Mutating a nanobody against the archaeal protein Alba

The starting design is a nanobody (VHH) of 124 residues that sits against a largely helical face of Alba, a DNA/RNA-binding protein from Archaea. Every structure and every effect of a mutation described here comes from computer prediction, with nothing measured. Residues are numbered sequentially along each chain, without an antibody numbering scheme.

Target sequence: MSAQPSSIYIGKKPLLNYVLAAMINFNSGVDTVILKARGNMIGKAVDVARMVIERMLNTVKIEDIKIDSEFIEQEGGGKRRVSTIEITLKHELA

Starting design: QVQLQESGGGLVQTGGSLRLSCKASGRLFIIYEMAWSRQAPGKQREFVASINPVDGNTYYSGSVKGRFTVSRDNAKETVYLQMNDLKPEDSAVYYCAAKLPDLGDLVPGGKTYWGRGTQVTVSS

Co-folded model of the target and the binder:
Amino acid sequence: MSAQPSSIYIGKKPLLNYVLAAMINFNSGVDTVILKARGNMIGKAVDVARMVIERMLNTVKIEDIKIDSEFIEQEGGGKRRVSTIEITLKHELA
Amino acid sequence: QVQLQESGGGLVQTGGSLRLSCKASGRLFIIYEMAWSRQAPGKQREFVASINPVDGNTYYSGSVKGRFTVSRDNAKETVYLQMNDLKPEDSAVYYCAAKLPDLGDLVPGGKTYWGRGTQVTVSS
Repeated sequence: MSAQPSSIYIGKKPLLNYVLAAMINFNSGVDTVILKARGNMIGKAVDVARMVIERMLNTVKIEDIKIDSEFIEQEGGGKRRVSTIEITLKHELA
Repeated sequence: QVQLQESGGGLVQTGGSLRLSCKASGRLFIIYEMAWSRQAPGKQREFVASINPVDGNTYYSGSVKGRFTVSRDNAKETVYLQMNDLKPEDSAVYYCAAKLPDLGDLVPGGKTYWGRGTQVTVSS
């Protein structure tokens, strides 16, 4: 009965692959997709969200955006703080 | 489920032209890579042409390159195959296919959907 959210971690694959992955999830019946990204991938995640909404003819909306940070290990030791984002997309049922 | 129905086949003379259509029904036509394959009697089904759903890039088998053109109309949920300079060896049943593009580990398991086919016969 409840549709579990799907998470998509934004990385180095072509931008449009992430857009299609989100649309495929919605087409399969999932009603919530969460785009997760950090650092230099955050802009890409925003692009993915915008394109998904556009291609789904506004039947998908941004339900929530969470901005935070985490530490990652640097080459040569030590840690660096990077920004993170989680963009929750919700498919509105008719 | 995606349902595919081809049309536009028929009898044509060598050097002639035909335009095949494949009407899709089902959800989100725009996520599928659309393709044409063909099968002559006693032969294996062979790839003819495909069109990527995202960037619109087209791919052709060597035997049809330069003579055939694949295109799609997302608003009409239809893919086309324009076949020019037809030859007797182009005679076959032409099948439309839909499949999810290769997205690496992002793609859920998927299947290829096939149409019923449309006969093309090229006479001498």

All three binding loops take part. In CDR1, Arg27, Leu28, Ile30 and Ile31 together cover Alba's Leu20, Met23, Ile24, Asn27 and Met56. Val54 in CDR2 meets Alba's Leu16 and Leu20. In CDR3, Leu100, Leu103 and Leu106 lie along the helical surface, while Asp105 forms a salt bridge with Lys13 in a target loop. All mutations below are in the nanobody.

The first design carries p.Leu103Ala, at a CDR3 leucine that rests against Alba's Leu20 and Ala21. It is predicted to bind more weakly than the start, and the nanobody can no longer be placed reliably. Alanine is probably too short to cover this nonpolar patch.

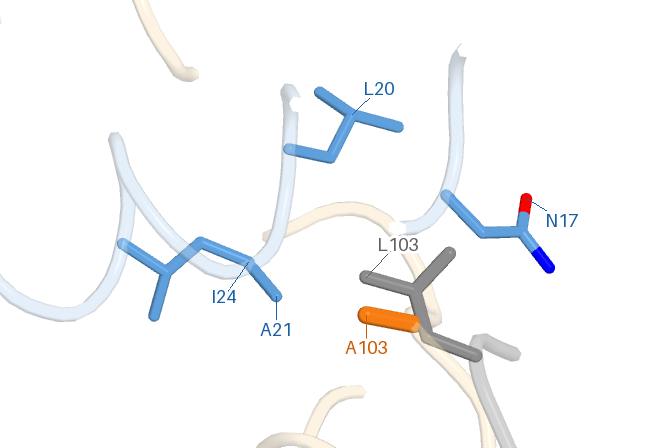
The p.Leu103Ala site, with the old side chain in gray, the new one in orange and Alba's Asn17, Leu20, Ala21 and Ile24 in blue. Dashes in these pictures mark polar contacts in a single prediction; the text follows the consensus of the predictions, so the two can differ.

With p.Leu103Phe, the same leucine over Alba's Leu20 and Ala21 becomes aromatic. This also underperforms in silico and leaves the binding position uncertain. Hydrophobicity alone seems insufficient, and a rigid, flat ring may fit the helix less well than a branched chain.

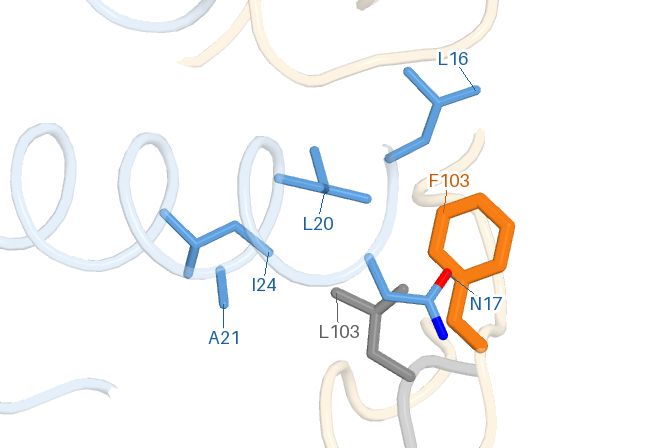
The p.Leu103Phe site, shown with Alba's Leu16, Asn17, Leu20, Ala21 and Ile24.

The mutation p.Asp105Trp replaces the CDR3 aspartate paired with Alba's Lys13. The modelled interaction gets weaker, and no dependable arrangement emerges. Tryptophan cannot make the salt bridge, though its bulk could also be responsible.

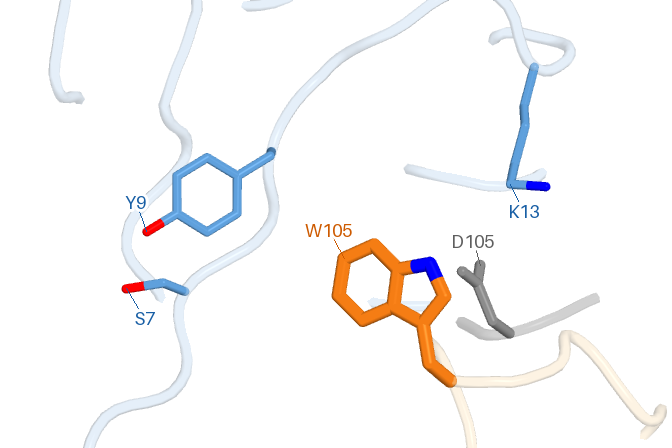
The p.Asp105Trp site near Alba's Ser7, Tyr9 and Lys13.

In CDR2, p.Asn52Ser shortens a residue that has no consistent contact with the target. It is predicted to improve binding, and this becomes the best design so far. Ser52 does not touch Alba steadily either, but its neighbours gain contacts: Pro53 with Alba's Leu20, Val54 with Arg55, and Asp55 with Leu16. Meanwhile, Ile30 loosens from Alba's Met23. The smaller residue may let CDR2 settle closer to the target.

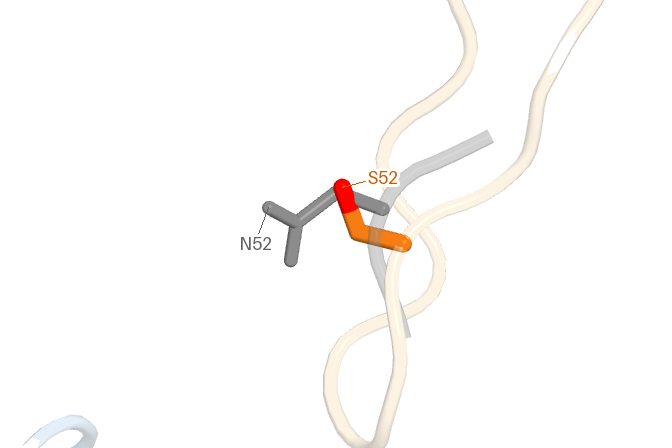
The p.Asn52Ser site, with no Alba residue close enough to be drawn.

On that background, p.Leu103Arg puts a charge in place of the leucine, which now touches Alba's Asn17, Leu20 and Ala21. Predicted binding is far weaker, with no trustworthy placement. Burying a charge against a mostly nonpolar surface is costly, and the three substitutions together suggest that this site selects for both shape and hydrophobicity.

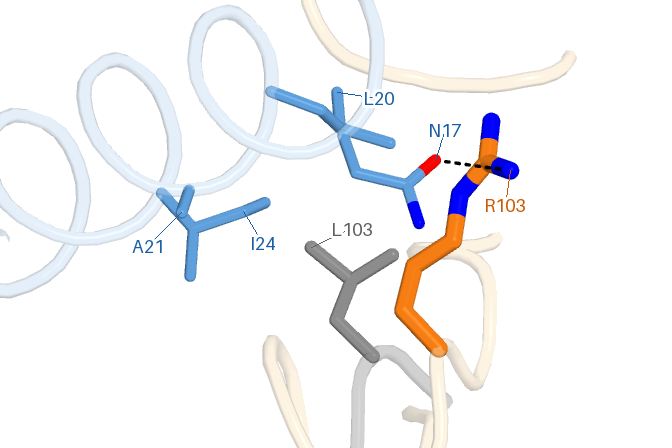
The p.Leu103Arg site beside Alba's Asn17, Leu20, Ala21 and Ile24.

Next, p.Ile31Tyr changes a CDR1 residue in contact with Alba's Met23, Ile24 and Asn27. The modelled interaction weakens sharply, and the complex becomes ill defined. Isoleucine nestles among several side chains here, so there may be no room for a long ring with a polar tip.

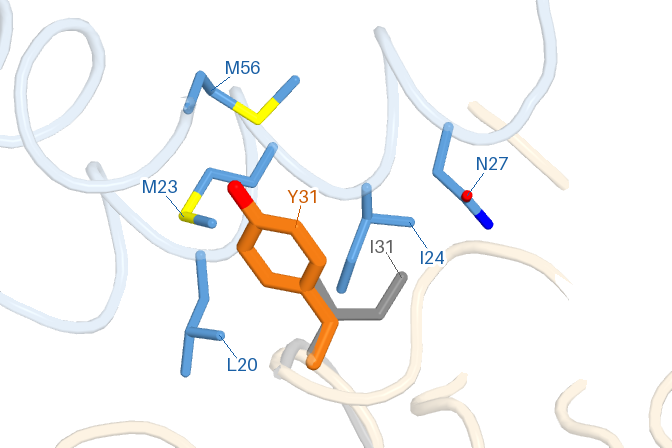
The p.Ile31Tyr variant laid onto the earlier design's pose, with Alba's Leu20, Met23, Ile24, Asn27 and Met56.

Its neighbour, which only grazes Alba's Met23, is changed by p.Ile30Leu. Predicted binding is about the same, and Ile30 stays. Leucine lies against Alba's Met23 and reaches Arg55, but the added contact brings no evident gain. Either isomer seems to suit this spot.

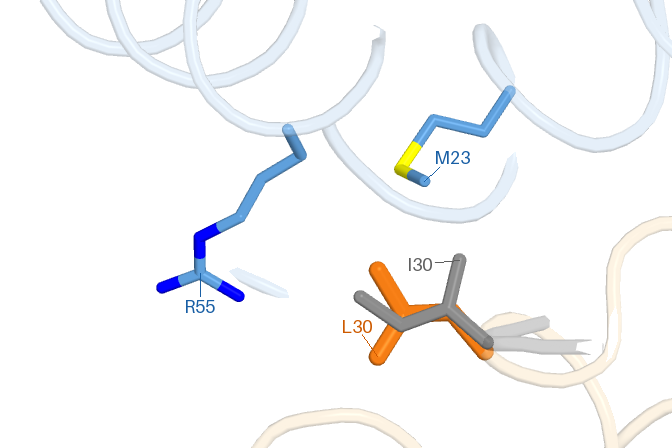
The p.Ile30Leu site with Alba's Met23 and Arg55.

The mutation p.Leu28Val alters a CDR1 residue that leans on Alba's Asn27 and hydrogen-bonds to it through the backbone. It is predicted to impair binding, and the nanobody's position is unresolved. Valine has the same backbone atoms, but its shorter reach and branching close to the main chain may disturb the local fit.

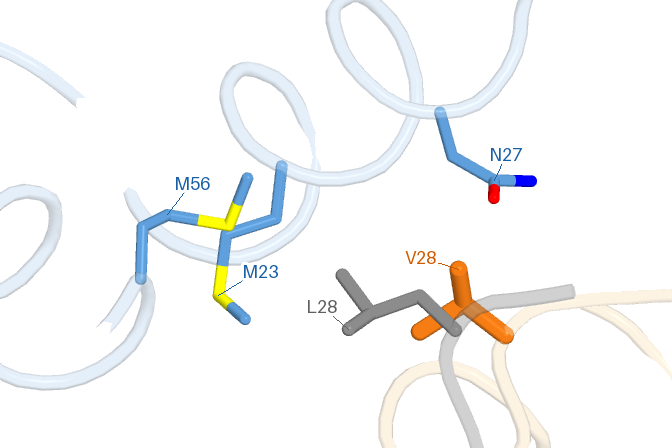
The p.Leu28Val site with Alba's Met23, Asn27 and Met56.

In p.Pro53Val, the CDR2 proline touching Alba's Leu20 gives way to another small nonpolar residue. This performs about equally in silico and is not kept. Valine holds the Leu20 contact and Ile30 regains Alba's Met23, while Val54 loses Alba's Arg55 and Asp55 loses Leu16. These shifts may roughly cancel.

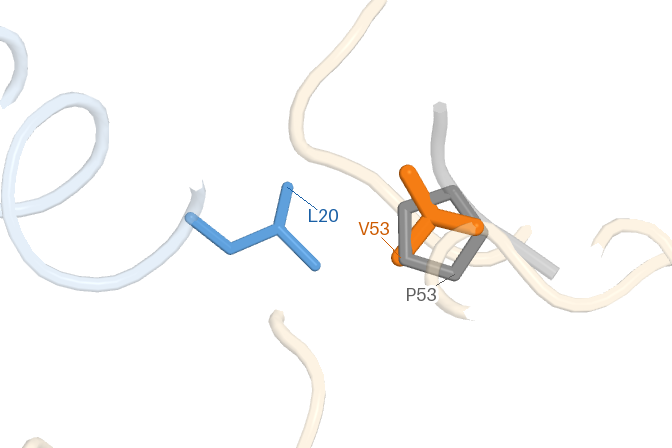
The p.Pro53Val site against Alba's Leu20.

The mutation p.Tyr32Thr removes a CDR1 ring that makes no steady contact with Alba. The design is predicted to bind much more weakly and has no reliable docked position. Direct contacts do not explain this, though the ring may support the loops that do touch the target.

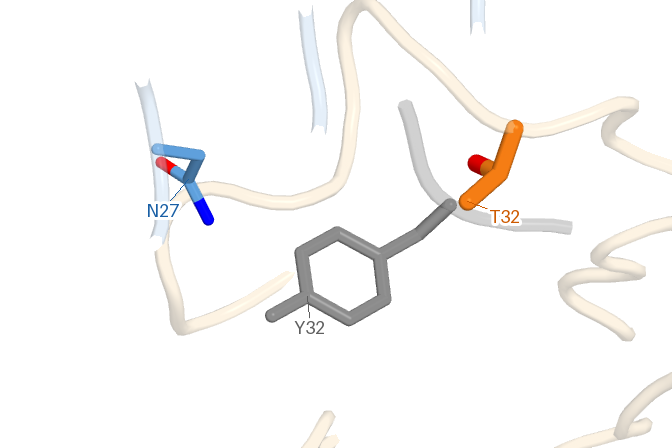
The p.Tyr32Thr site near Alba's Asn27.

With p.Val54Leu, a CDR2 side chain touching Alba's Leu20 and Arg55 grows by one carbon. The modelled interaction gets stronger, making this the best design so far. Leu54 meets Alba's Leu16, Val19 and Leu20, and Ile30 returns to Met23. Leucine may fit this hydrophobic cluster better than valine, although part of the gain could come from the adjustment in CDR1.

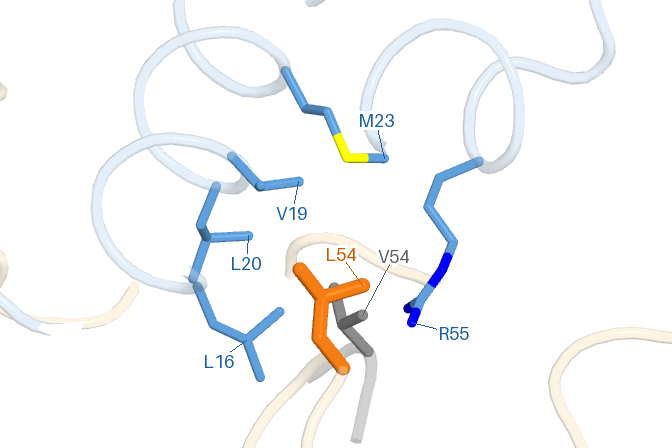
The p.Val54Leu site among Alba's Leu16, Val19, Leu20, Met23 and Arg55.

The design now carrying Ser52 and Leu54 receives p.Ile31Ser, at the isoleucine that spans Alba's Leu20, Met23, Ile24 and Asn27. It underperforms badly in silico, with no settled binding mode. A small polar residue would leave this surface poorly covered. Taken with the tyrosine result, this points to a need for a medium-sized hydrophobic side chain.

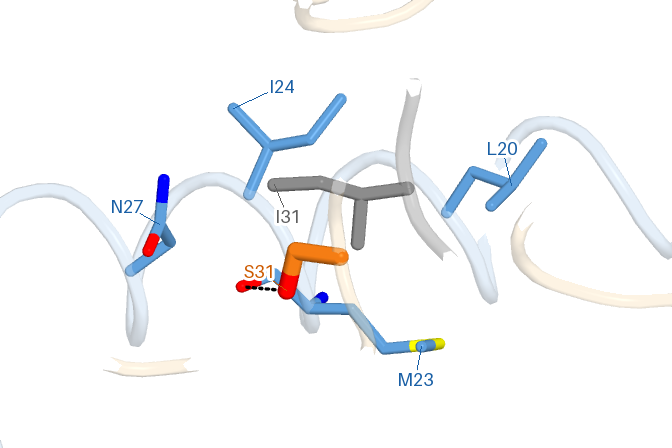
The p.Ile31Ser site with Alba's Leu20, Met23, Ile24 and Asn27.

The reversion p.Ser52Asn restores the original residue where serine makes no lasting target contact. Predicted binding weakens, so Ser52 stays. Asparagine again makes no steady contact, while Pro53 loses Alba's Leu20 and Asp55 loses Leu16. Both contacts arrived with serine, which supports an indirect effect on the shape of CDR2.

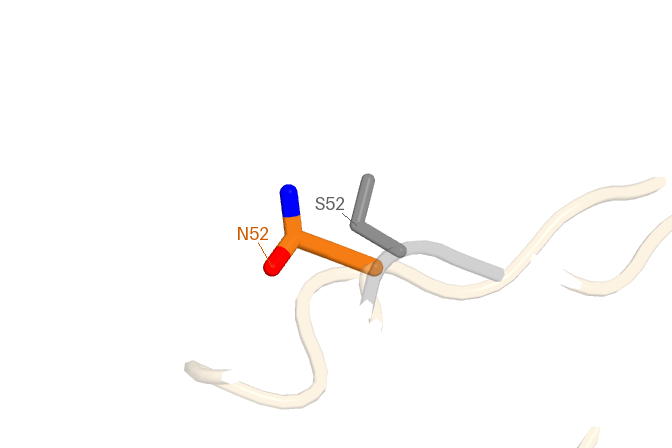
The p.Ser52Asn site, where no Alba residue lies near enough to be shown.

One design combines p.Ile30Gly, p.Leu54Val and p.Thr112Ile. Beforehand, Ile30 touches Alba's Met23, Leu54 touches Leu16, Val19 and Leu20, and Thr112 in CDR3 has no regular target contact. The combination is predicted to impair binding severely, and no clear placement is found. It trims two hydrophobic contacts and undoes an earlier gain, but the loss cannot be divided among the three mutations.

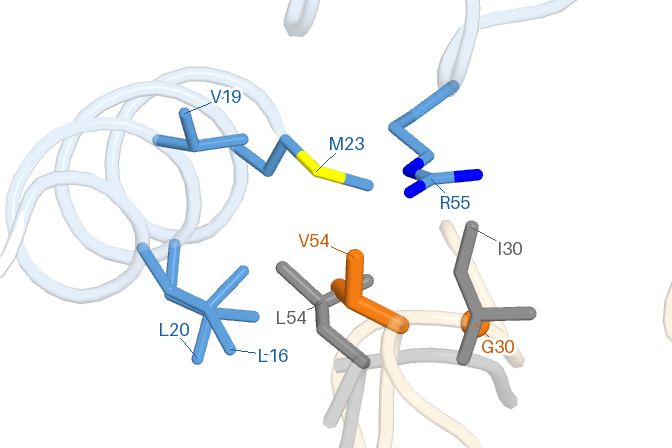
The p.Leu54Val and p.Ile30Gly sites with Alba's Leu16, Val19, Leu20, Met23 and Arg55.

Another combines p.Leu100Tyr, p.Val107Trp and p.Pro108Lys, all in CDR3. Leu100 touches Alba's Ile24, Val107 touches Ala21 and Ile24, and Pro108 has no steady partner. This design is predicted to bind more tightly, and all three mutations enter the best design so far. Tyr100 keeps the Ile24 contact and hydrogen-bonds to Alba's Asn27 and Ser28, while Trp107 lies across Ile24, Asn25 and Ser28. Lys108 makes no steady contact, and the nanobody's Tyr32 gains a hydrogen bond to Alba's Asn27. Aromatic residues with polar groups plausibly suit this stretch, where nonpolar surface meets polar side chains, but no single mutation can be credited.

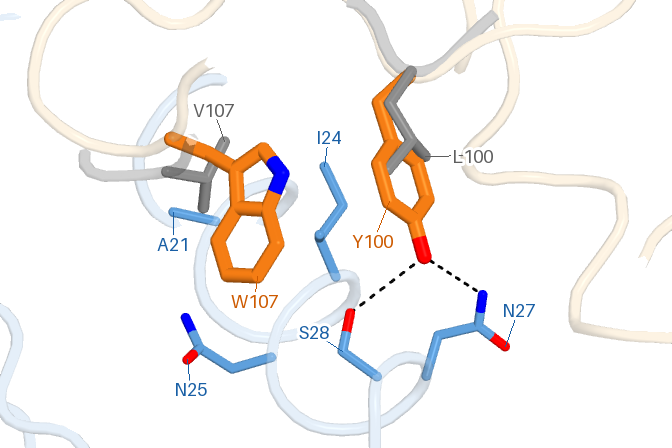
The p.Val107Trp and p.Leu100Tyr sites with Alba's Ala21, Ile24, Asn25, Asn27 and Ser28.

Then p.Leu54Gly removes the side chain that rests on Alba's Leu16 and Leu20. The modelled interaction is essentially unchanged, and Leu54 is retained. Glycine only brushes Leu16, while Ile30 loses a contact with Alba's Arg55 and Trp107 loses Ser28. The contacts do not explain this tolerance. Perhaps the remodelled CDR3 makes position 54 less important, or glycine's flexibility compensates.

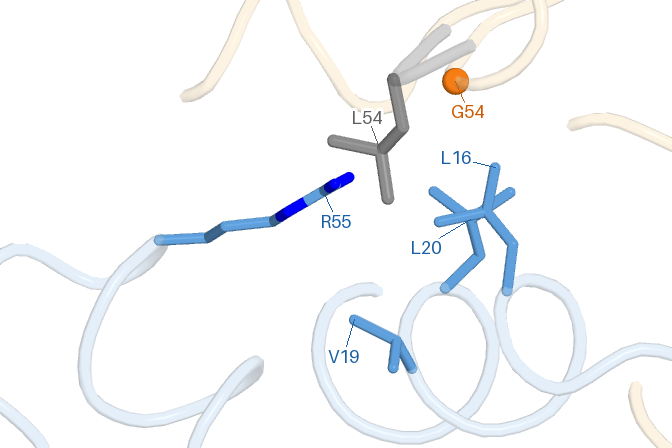
The p.Leu54Gly site with Alba's Leu16, Val19, Leu20 and Arg55.

In CDR1, p.Arg27Leu replaces an arginine that hydrogen-bonds to Alba's Asn27. It outperforms the best design so far in silico and takes its place. Leu27 has no steady target contact, and Tyr32 also loses its hydrogen bond to Alba's Asn27, so the contacts do not account for the gain. One possibility is that removing a positive charge helps against a basic, nucleic-acid-binding protein.

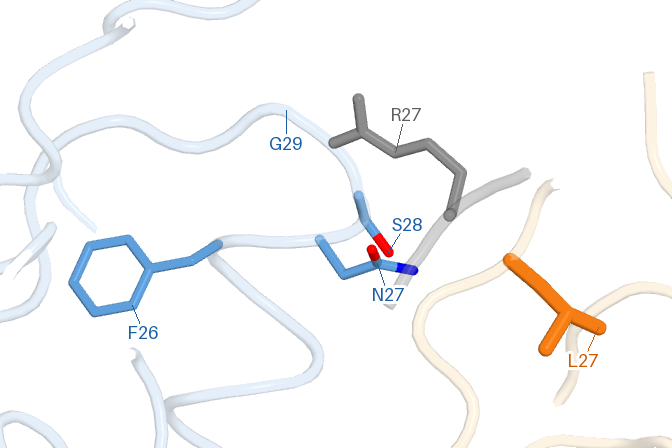
The p.Arg27Leu site near Alba's Phe26, Asn27, Ser28 and Gly29.

The mutations p.Pro53Met, p.Leu54Trp and p.Tyr100Trp are then made together. Pro53 touches Alba's Leu20, Leu54 touches Leu16 and Leu20, and Tyr100 contacts Ile24 while hydrogen-bonding to Asn27 and Ser28. The modelled interaction becomes far weaker, and the nanobody cannot be positioned with confidence. Crowding at CDR2 and loss of the tyrosine hydroxyl are both plausible causes, and this design cannot separate them.

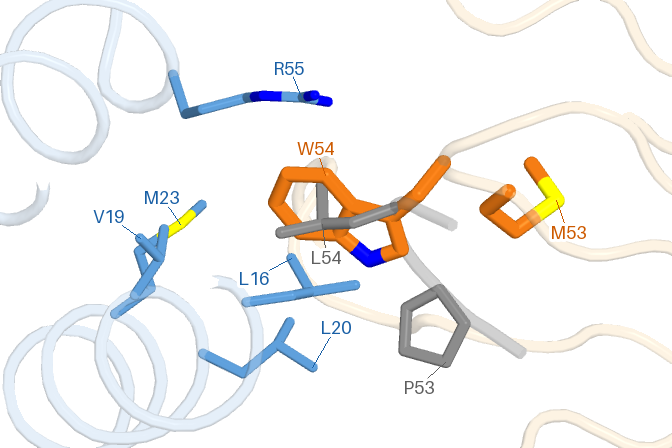
The p.Leu54Trp and p.Pro53Met sites with Alba's Leu16, Val19, Leu20, Met23 and Arg55.

A different set is p.Leu28Gln, p.Ile30Val and p.Asp55Phe. Leu28 contacts Alba's Asn27 and Met56, Ile30 contacts Met23, and Asp55 just reaches Leu16. The design is predicted to bind far more weakly. Gln28 keeps Asn27 but loses Met56, and Val30 only skims Met23. Phe55 does engage Alba's Leu16 and Met51, and Leu54 picks up Met23. However, Ile31 loses Alba's Leu20, Pro101 loses Ile24, and Tyr100 loses its hydrogen bond to Ser28. The nanobody may have shifted toward CDR2 at the expense of its central contacts, though which mutation drives this is unknown.

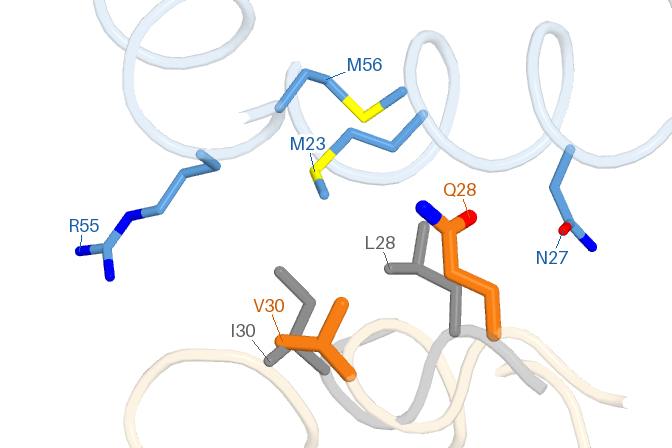
The p.Leu28Gln and p.Ile30Val sites with Alba's Met23, Asn27, Arg55 and Met56.

The best design overall carries p.Arg27Leu, p.Asn52Ser, p.Val54Leu, p.Leu100Tyr, p.Val107Trp and p.Pro108Lys. It far outperforms the start in silico, although its predicted interface is only moderately confident.

Final design: QVQLQESGGGLVQTGGSLRLSCKASGLLFIIYEMAWSRQAPGKQREFVASISPLDGNTYYSGSVKGRFTVSRDNAKETVYLQMNDLKPEDSAVYYCAAKYPDLGDLWKGGKTYWGRGTQVTVSS

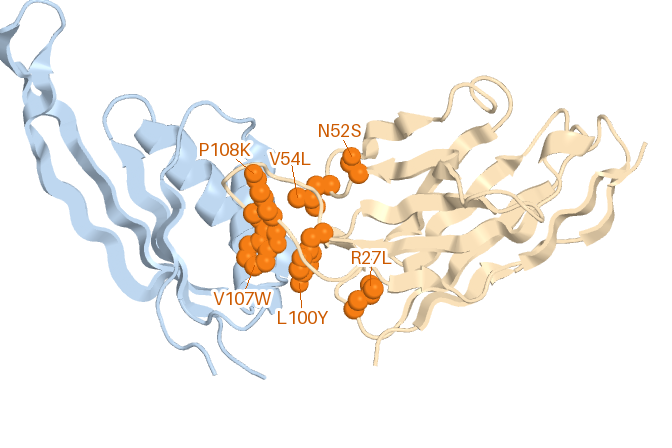
The whole final complex, with Alba in pale blue, the nanobody in pale orange and the side chains that differ from the start as orange spheres.

Against this face of Alba, the predictions favor close-fitting aliphatic side chains over the target's Leu20, Ala21, Met23 and Ile24. The nanobody's Ile31 and Leu103 are central, since smaller, aromatic or polar replacements all weaken predicted binding. Leu28 is preferred beside Alba's Asn27 and Met56, and Asp105 is worth keeping opposite Lys13, alongside Leu106, whose role is untested. Toward Alba's Asn25, Asn27 and Ser28, the predictions favor Tyr100 and Trp107, with the caveat that they arrive together with Lys108.

The edges are more forgiving: position 30 accepts isoleucine or leucine, position 53 accepts proline or valine, and position 54 prefers leucine to valine yet tolerates glycine in a later design. Residues without steady contacts matter too, with Ser52, Tyr32 and Leu27 each favored over the alternative tried. The predictions argue against charge or extra bulk on the central hydrophobic patch, against hollowing it out, and against judging a mutation only by the contacts it adds.